# A minibinder along the strand edge of a Bacteroidales kinase

The binder covers an exposed strand and neighbouring loops of 4-(cytidine 5'-diphospho)-2-C-methyl-D-erythritol kinase from Bacteroidales, a surface offering both backbone hydrogen bonds and hydrophobic side chains.

The target, possibly one domain of the enzyme: MIRFPNAKINLGLRIVSRRPDGYHNIETVFYPIQLQDALEVVSTTEGDTRLTLSGIVIDGDSRDNLVMKAWRRLSERFSLPPVSIHLHKAIPFGAGLGGGSADAASLRARVRDYFPLPLSDEELDREAASLGADCPFFLHNKPLLARGIGDEFEPVSLSLKGYRLGVVKASGGLPPAGGPGMPAAPRGCG

The starting binder, 93 residues long: MRLELDLRIGGERRRVSVELEVVREDPLELELFVSAEVDSDDAEEAAREMARKLSEALRELGYEGDFDFVVVYKEGEPIELHAAISARRRRRR

Folding the sequences together gives this model.
């Protein structure tokens, strides 16, 4: 069965307090958006678990995909049989969109439900932060006020229906006169 | 922290306030927010100009990296740019 892990955005920034470690507790709204990857996890009769990537993929870190980290933790803990995982990337890296965390959270929830595994939602949440900082949000995946380090949530009533959303890369800084060129990242236009 | 930016949108000068904070030092993460009132015909120009000025300001503060911003806009409301950025501090030596 195919799932569509979605991105999120951060709306609004409010500083609440200074932490003992020198950082600030902040408040921001995390808001899910309809920019989605595609994730499929199915049983296989063949050998080992495999990850097949397509779409926007940077080969530099293919072995460290959070989806495989999430799978290995569950498969080792529960001695799971191999699966075939296909991940089509459409969520760009950057801008706080959290695509890798969304994929990992979706994989964990899919695997919990598919086998099934005796894991409560609270147990999934407790382990999610160690996979990726944004993973706890994606287990809720609704508009939330986030506090602390982004892991303390309170539901909010907010809708961006009718809004245009986009990602803008600031490659239009001073033209390089022998300086580093900017790669042609996605020109964010909603 | 608050910064002030002088923007040029549709031939008009605008001054806007940016909210910026360091959320974490290792890895270095920043969050920011800025908004501006614009005509709907200028929304794309405004987003690009705001992103450009934000990137210049971040570099002047000593941050490096590729800066991507999320744009949120609806006609009749201010255009907003938001970011949660992984960045590096510039080295001088």
């Amino acid at each position: 069965m195919i799932r569509f892990p979605n991105a999120k955005i951060n709306l609004g920034l409010r500083i609440v307090s200074r932490r003992p470690d020198g950082y600030h507790n902040i408040e921001t709204v995390f808001y899910p958006i309809q920019l989605q990857d595609a994730l499929e996890v199915v049983s296989t009769t063949e050998g080992d678990t495999r990850l097949t990537l397509s779409g926007i993929v940077i080969d530099g870190d293919s072995r460290d995909n959070l989806v495989m980290k999430a799978w290995r933790r569950l498969s080792e803990r529960f001695s799971l049989p191999p699966v075939s995982i296909h991940l089509h990337k459409a969520i760009p890296f950057g801008a706080g969109l959290g695509g890798g965390s969304a994929d990992a959270a979706s994989l964990r929830a899919r695997v919990r439900d598919y086998f099934p595994l005796p894991l409560s939602d609270e147990e999934l949440d407790r382990e999610a932060a160690s996979l990726g900082a944004d993973c706890p949000f994606f287990l809720h995946n609704k508009p939330l006020l986030a506090r602390g380090i982004g892991d303390e949530f309170e539901p909010v009533s907010l809708s961006l229906k009718g809004y245009r959303l986009g990602v803008v890369k600031a490659s239009g800084g001073l033209p390089p006169a022998g300086g580093p060129g900017m790669p042609a990242a996605p020109r964010g236009c909603g | 922290m608050r910064l002030e930016l002088d923007l040029r949108i549709g031939g008009e000068r605008r001054r806007v306030s940016v909210e910026l904070e360091v959320v974490r030092e290792d890895p270095l993460e920043l969050e920011l927010f800025v908004s501006a009132e614009v005509d709907s015909d200028d929304a794309e120009e405004a987003a690009r100009e705001m992103a450009r000025k934000l990137s210049e300001a971040l570099r002047e503060l000593g941050y490096e990296g590729d800066f991507d911003f999320v744009v949120v806009y609806k006609e009749g409301e201010p255009i907003e740019l938001h970011a949660a950025i992984s960045a590096r501090r510039r080295r001088r030596r």

All structures and changes in binding here are computed, not measured. Binder strand 4 initially pairs with the target from R164 to A170, while strands 2, 3 and 5 meet the target's N10–I15 segment. Substitutions are always in the binder, and each variant is compared with the baseline, the best design so far.

## The N10 segment and the paired strands

The first variant combines E21T, V22S, S55I and H82M, and the predicted verdict is a large loss. It cannot be placed reliably on the target. Methionine cannot reproduce H82's hydrogen bonds to the backbone of target N10 and G12, and threonine offers target L13 and I15 a shorter side chain than E21. Either might matter.

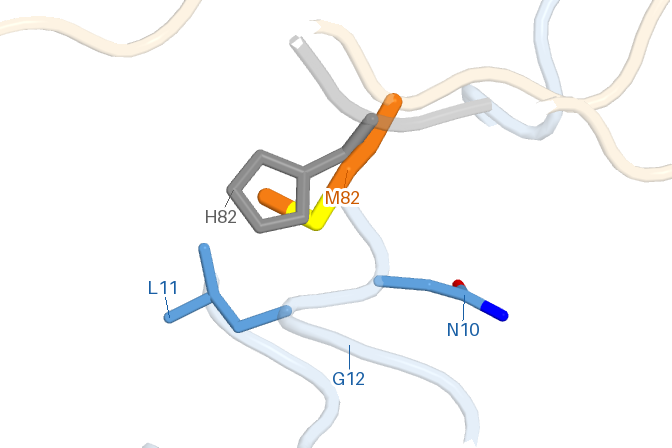
H82M near target N10, L11 and G12, with the old side chain gray, the new one orange and target residues blue. Only one of the repeated predictions is pictured each time, with dashes for its possible hydrogen bonds; the text follows the consensus of the predictions, so the two can differ.

There is reason to expect that F33Y, G65A, F69M and V70I together strengthen binding. F33 had no lasting contact, whereas Y33 lies against target N10, G12 and L13 and hydrogen-bonds to the backbone there, plausibly through its added hydroxyl. The larger I70 reaches target V167 as well as I9. M69 keeps the backbone pairing with target V168 but gives up A170, and A65 makes no steady contact. The binder also shifts, so credit cannot be divided. All four substitutions enter the baseline.

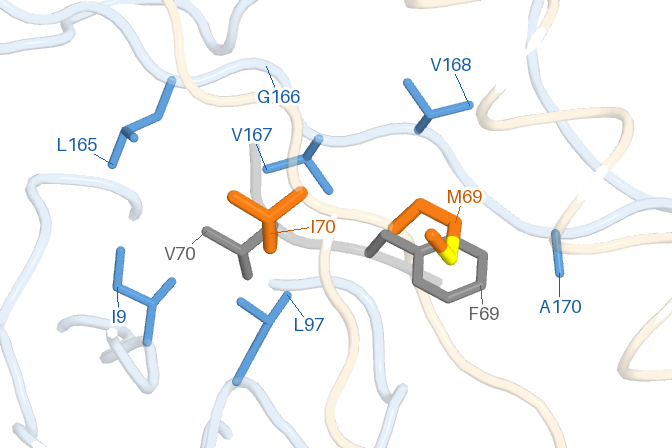
V70I and F69M beside target I9, V167, V168 and A170.

The complex with E21L, S55P, Y73K and K74R is predicted to be far less tight than the baseline, and its arrangement is uncertain. Y73 had paired with and leaned against target R164, where lysine would bring like charges together. Proline at 55 could also distort the binder's helix.

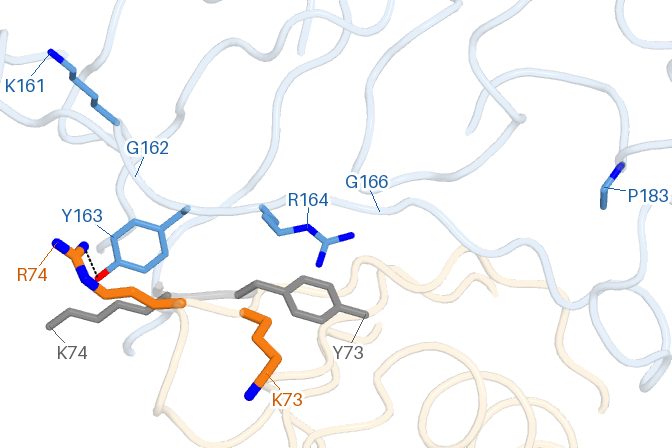
Y73K and K74R near target G162, Y163 and R164.

With V23M, E25S, E44F and V72F, the modelled complex seems much more loosely bound. F44 and F72 add hydrophobic contact with target V168 and L11, respectively. However, the binder moves, and positions 23 and 25 lose their backbone hydrogen bonds to target H24 and G22. The added bulk apparently does not compensate.

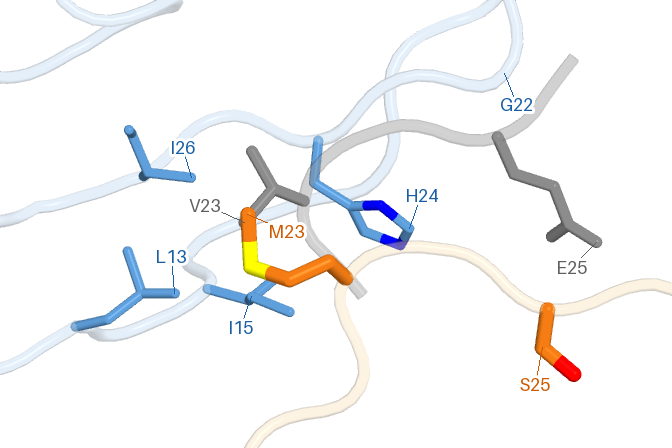
V23M and E25S near target L13, G22, H24 and I26.

Against the baseline, the variant with L32F, Y33F, R48Y and I70V is probably a far weaker binder, and the prediction finds no dependable placement. It removes the hydroxyl facing the backbone of target N10 and G12 and shortens the side chain touching V167. These reversions are plausible causes, though neither is tested alone.

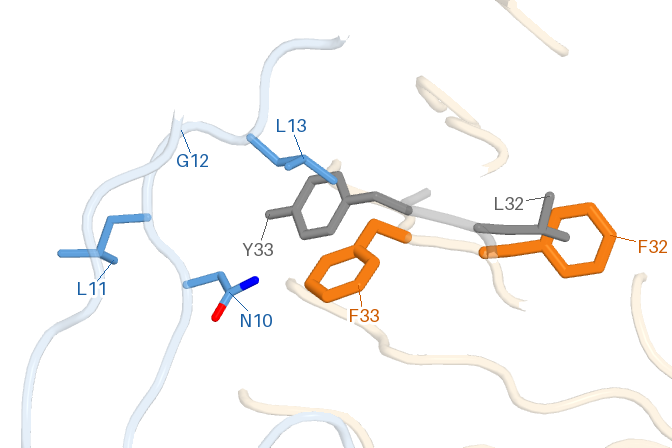
Y33F and L32F near target N10, G12 and L13.

## Around target V168 and G12

For R48Y, V72L and A84K, the computed verdict is neutral. Y48 adds target P180 to its V168 contact, L72 trades target Y163 for I9, and K84 rests against target A95 and G96 without alanine's backbone bond. As the binder shifts, Y33 loses its hydrogen bond to target N10. Gains and losses may cancel, and the baseline stays.

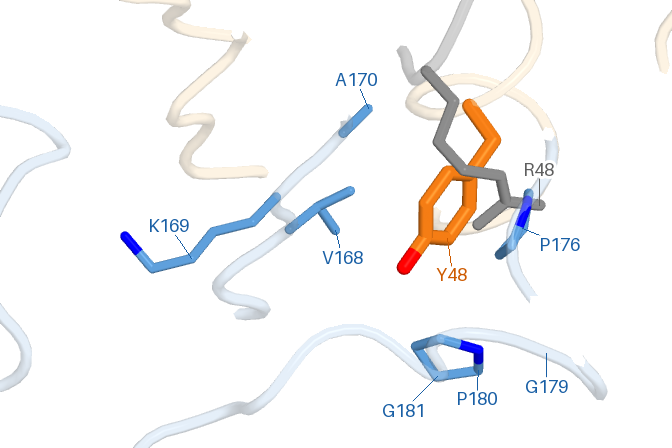
R48Y beside target V168, A170 and P180.

We can expect V22I, Y33R, I70V and I79P to weaken binding greatly. No convincing complex emerges. A flexible, charged arginine seems a poor replacement for the ring lying across target G12 and L13, and proline removes a backbone hydrogen-bond donor from binder strand 5.

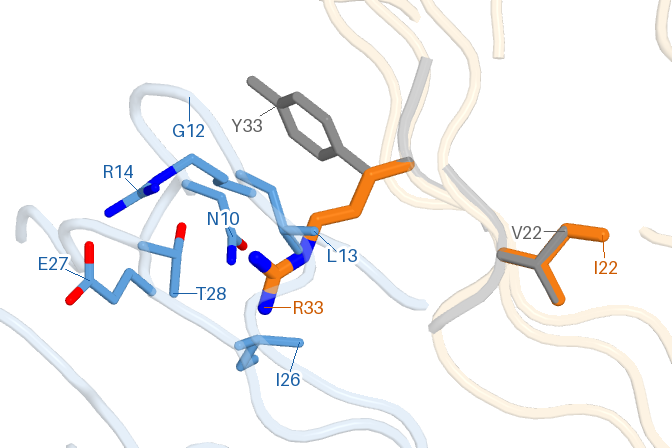
Y33R and V22I near target N10, G12 and L13, with the variant overlaid on the earlier design's pose.

The Y33L, E44S, S55G and I79Y variant is predicted to bind much less tightly than the baseline. In a shifted complex, L33 touches only target N10, having lost G12, L13 and the hydrogen bonds. S44 and Y79 find no steady partner, and G55 only grazes the target. Hydrophobicity alone seems insufficient at 33, although glycine may also loosen the helix.

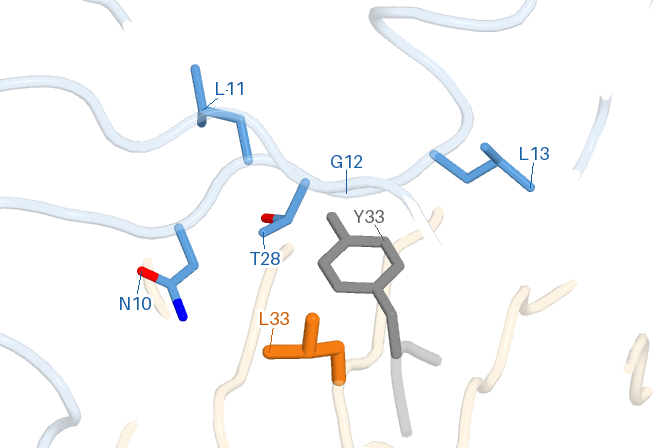
Y33L beside target N10, G12 and L13.

With R48Y, A57R, H82Y and A84K, the modelled complex seems more tightly bound. Y48 spans target V168 and P175, nonpolar partners suited to a ring. Y82 hydrogen-bonds to target N10, as histidine did, and adds packing against N10 and A95. Neither R57 nor K84 holds a steady contact. The binder shifts, bonding A65 and D66 to target G172 and S171 while losing contacts from strand 2.

R48Y and A84K also appeared in the neutral variant, so H82Y is an attractive explanation, but it is not isolated. All four are carried forward.

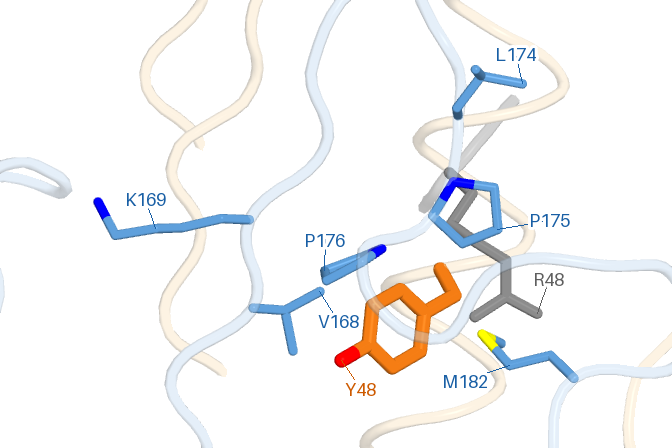
R48Y beside target V168, L174 and P175.

Next to this baseline, E21T, D41A, Y48A and K74R probably make a weaker binder. A48 keeps target V168 but no longer reaches P175, and binder E44 and A47 lose V168. T21 gains target L13, R74 hydrogen-bonds to target Y163, and A41 stays off the interface. Thinner packing along the helix may outweigh those additions.

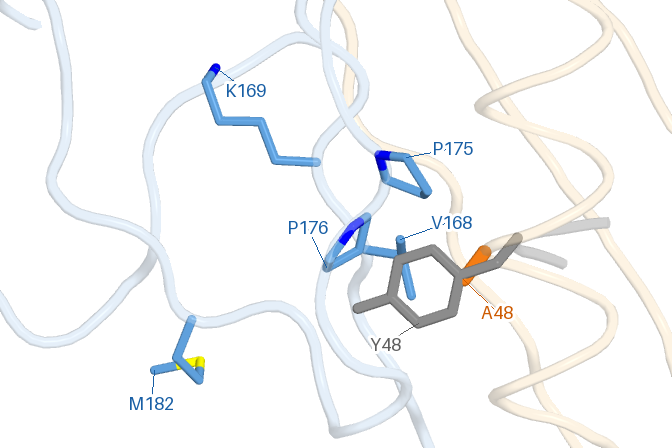
Y48A beside target V168 and P175.

## The two flanks of the strand pair

Taking R24Y, Y33W, E45M and E77V together, the predicted verdict is a loss. W33 covers target N10, G12 and L13, and Y24 gains target G22 and Y23, while M45 and V77 offer little contact. But the binder shifts, separating Y48 from target V168 and breaking the bonds to G172 and S171. One flank may be gaining at the other's expense.

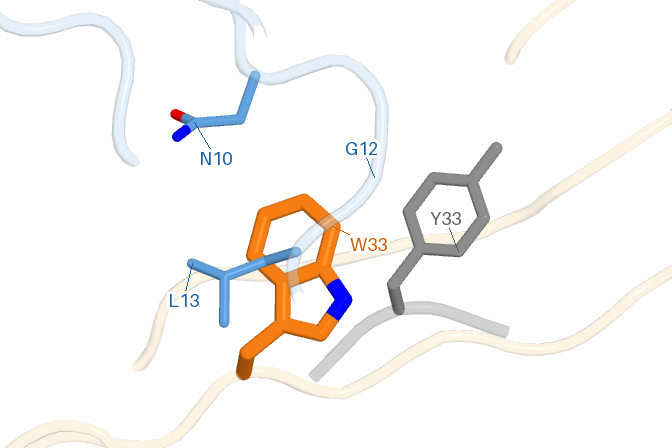
Y33W beside target N10, G12 and L13, with the old binder overlaid on the new pose.

E44V, R59Y, Y73M and Y82T are expected to weaken binding sharply. M73 preserves the contacts with target R164 and L165, and position 59 remains uninvolved. T82 still hydrogen-bonds to target N10 but lacks the ring's packing against N10 and A95, while V44 scarcely reaches target V168. Lost packing is a reasonable suspect, though the contacts hardly explain so large a drop.

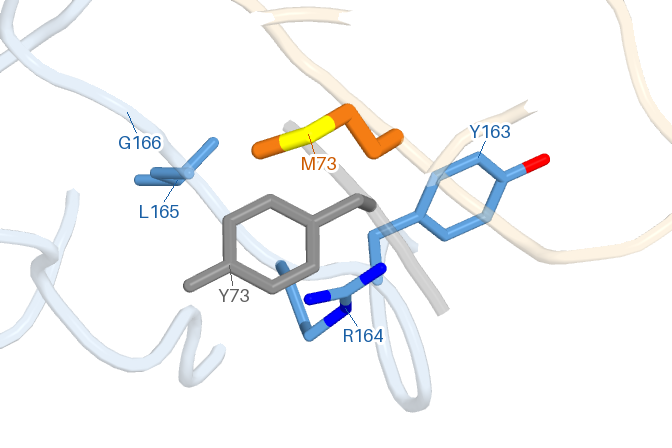
Y73M beside target Y163, R164 and L165.

The complex with Y33V, A47L, R52N and F67I is computed to be far looser than the baseline, with no trustworthy geometry. Smaller branched side chains replace the rings that lay against target L11 and G12 (Y33) and A170 (F67). Leucine at 47 might also crowd target V168.

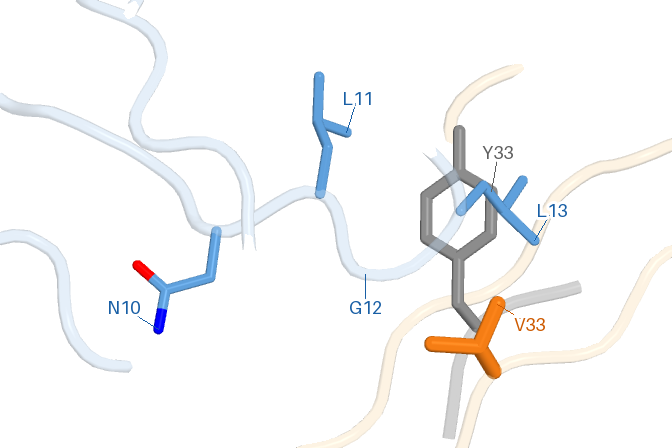
Y33V near target N10, L11 and G12.

With V23A, D66W, F67L and M69K, predicted binding seems much looser, and the binder finds no clear position. Three substitutions fall on the pairing strand. They remove the aspartate that bonded to target S171, take away the ring against A170, and put a charge where methionine met the hydrophobic V168.

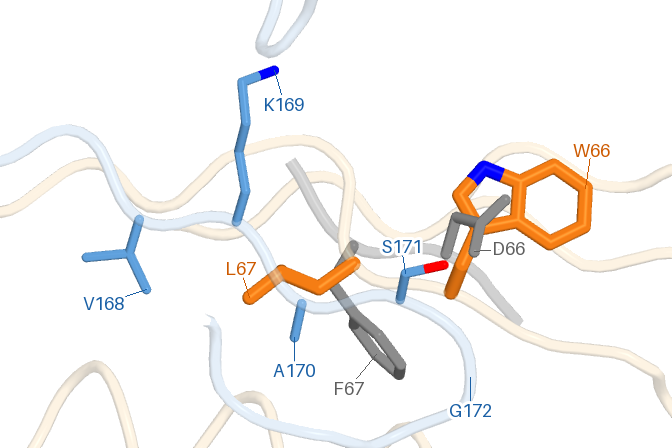
D66W and F67L near target V168, A170 and S171, with the variant overlaid on the earlier design's pose.

Relative to the baseline, the V23S, E25D, E31F and Y33W variant is probably a much weaker binder. Its placement is unresolved. Of the replaced residues, only Y33 had substantial contact, with target L11 and G12. Tryptophan was accommodated there earlier, so the other substitutions may contribute, perhaps by disturbing the binder's own sheet.

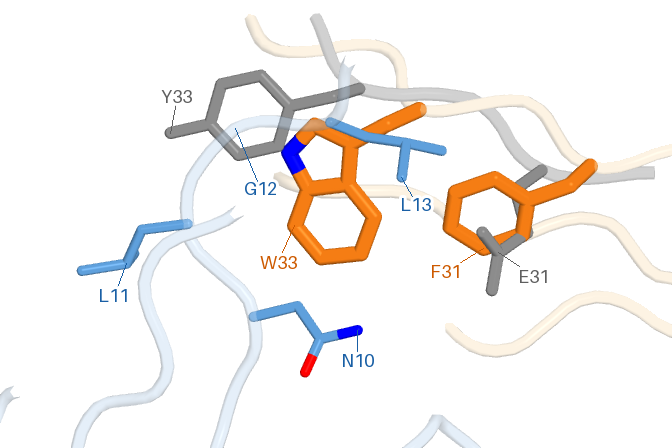
Y33W and E31F near target N10, G12 and L13, with the variant overlaid on the earlier design's pose.

For V22I, V72L and E80K, the predicted verdict is a gain. V72 touched only target Y163, whereas the longer leucine also reaches I9, L160 and L165, a largely hydrophobic cluster. K80 newly lies against target Y163, I22 just brushes I15, and Y33 regains its hydrogen bonds to the backbone of target N10 and G12. V72L was also in the neutral variant, so any benefit may depend on context. All three are kept.

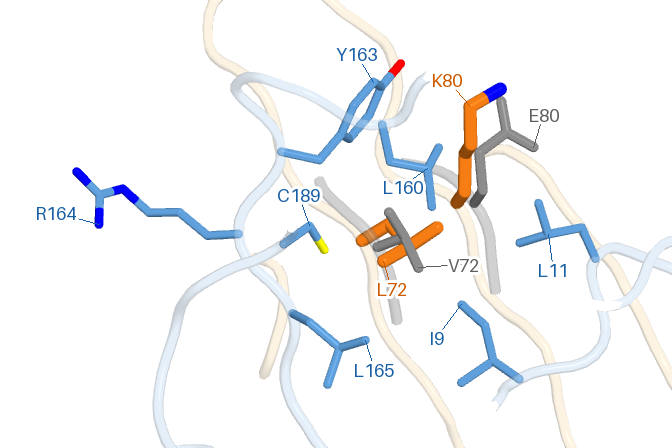
V72L and E80K beside target I9, L160, Y163 and L165.

## The whole interface

This last variant is the best overall, with a confidently modelled interface and far better predicted binding than the start. It carries V22I, F33Y, R48Y, A57R, G65A, F69M, V70I, V72L, E80K, H82Y and A84K.

Its sequence: MRLELDLRIGGERRRVSVELEIVREDPLELELYVSAEVDSDDAEEAAYEMARKLSERLRELGYEADFDMIVLYKEGEPIKLYAKISARRRRRR

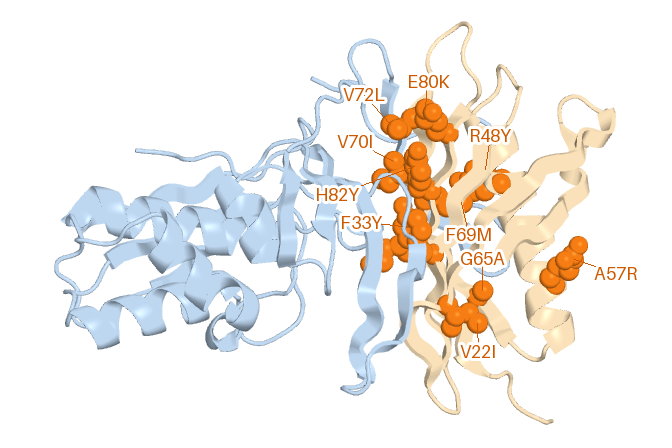
The final complex, with the target pale blue, the binder pale orange and side chains that differ from the start as orange spheres.

Because substitutions always come in groups, the lessons for single positions are inferences. The predictions favor a binder strand whose positions 65, 67, 69, 71 and 73 pair with the backbone of target G172, A170, V168, G166 and R164. Along it, they favor a ring at 67, an uncharged side chain at 69, and aliphatic residues at 70 and 72 facing target I9 and L165. Aspartates at 66 and 68 complement target S171 and K169.

Around that strand, the predictions favor tyrosines: at 33 to bond to the backbone of target N10 and G12, at 48 to cover target V168 and P175, and at 82 to lie against target L11 and G12. They argue against shrinking these rings, putting proline in the helix or strands, and adding bulk that gains a local contact while displacing the rest of the binder.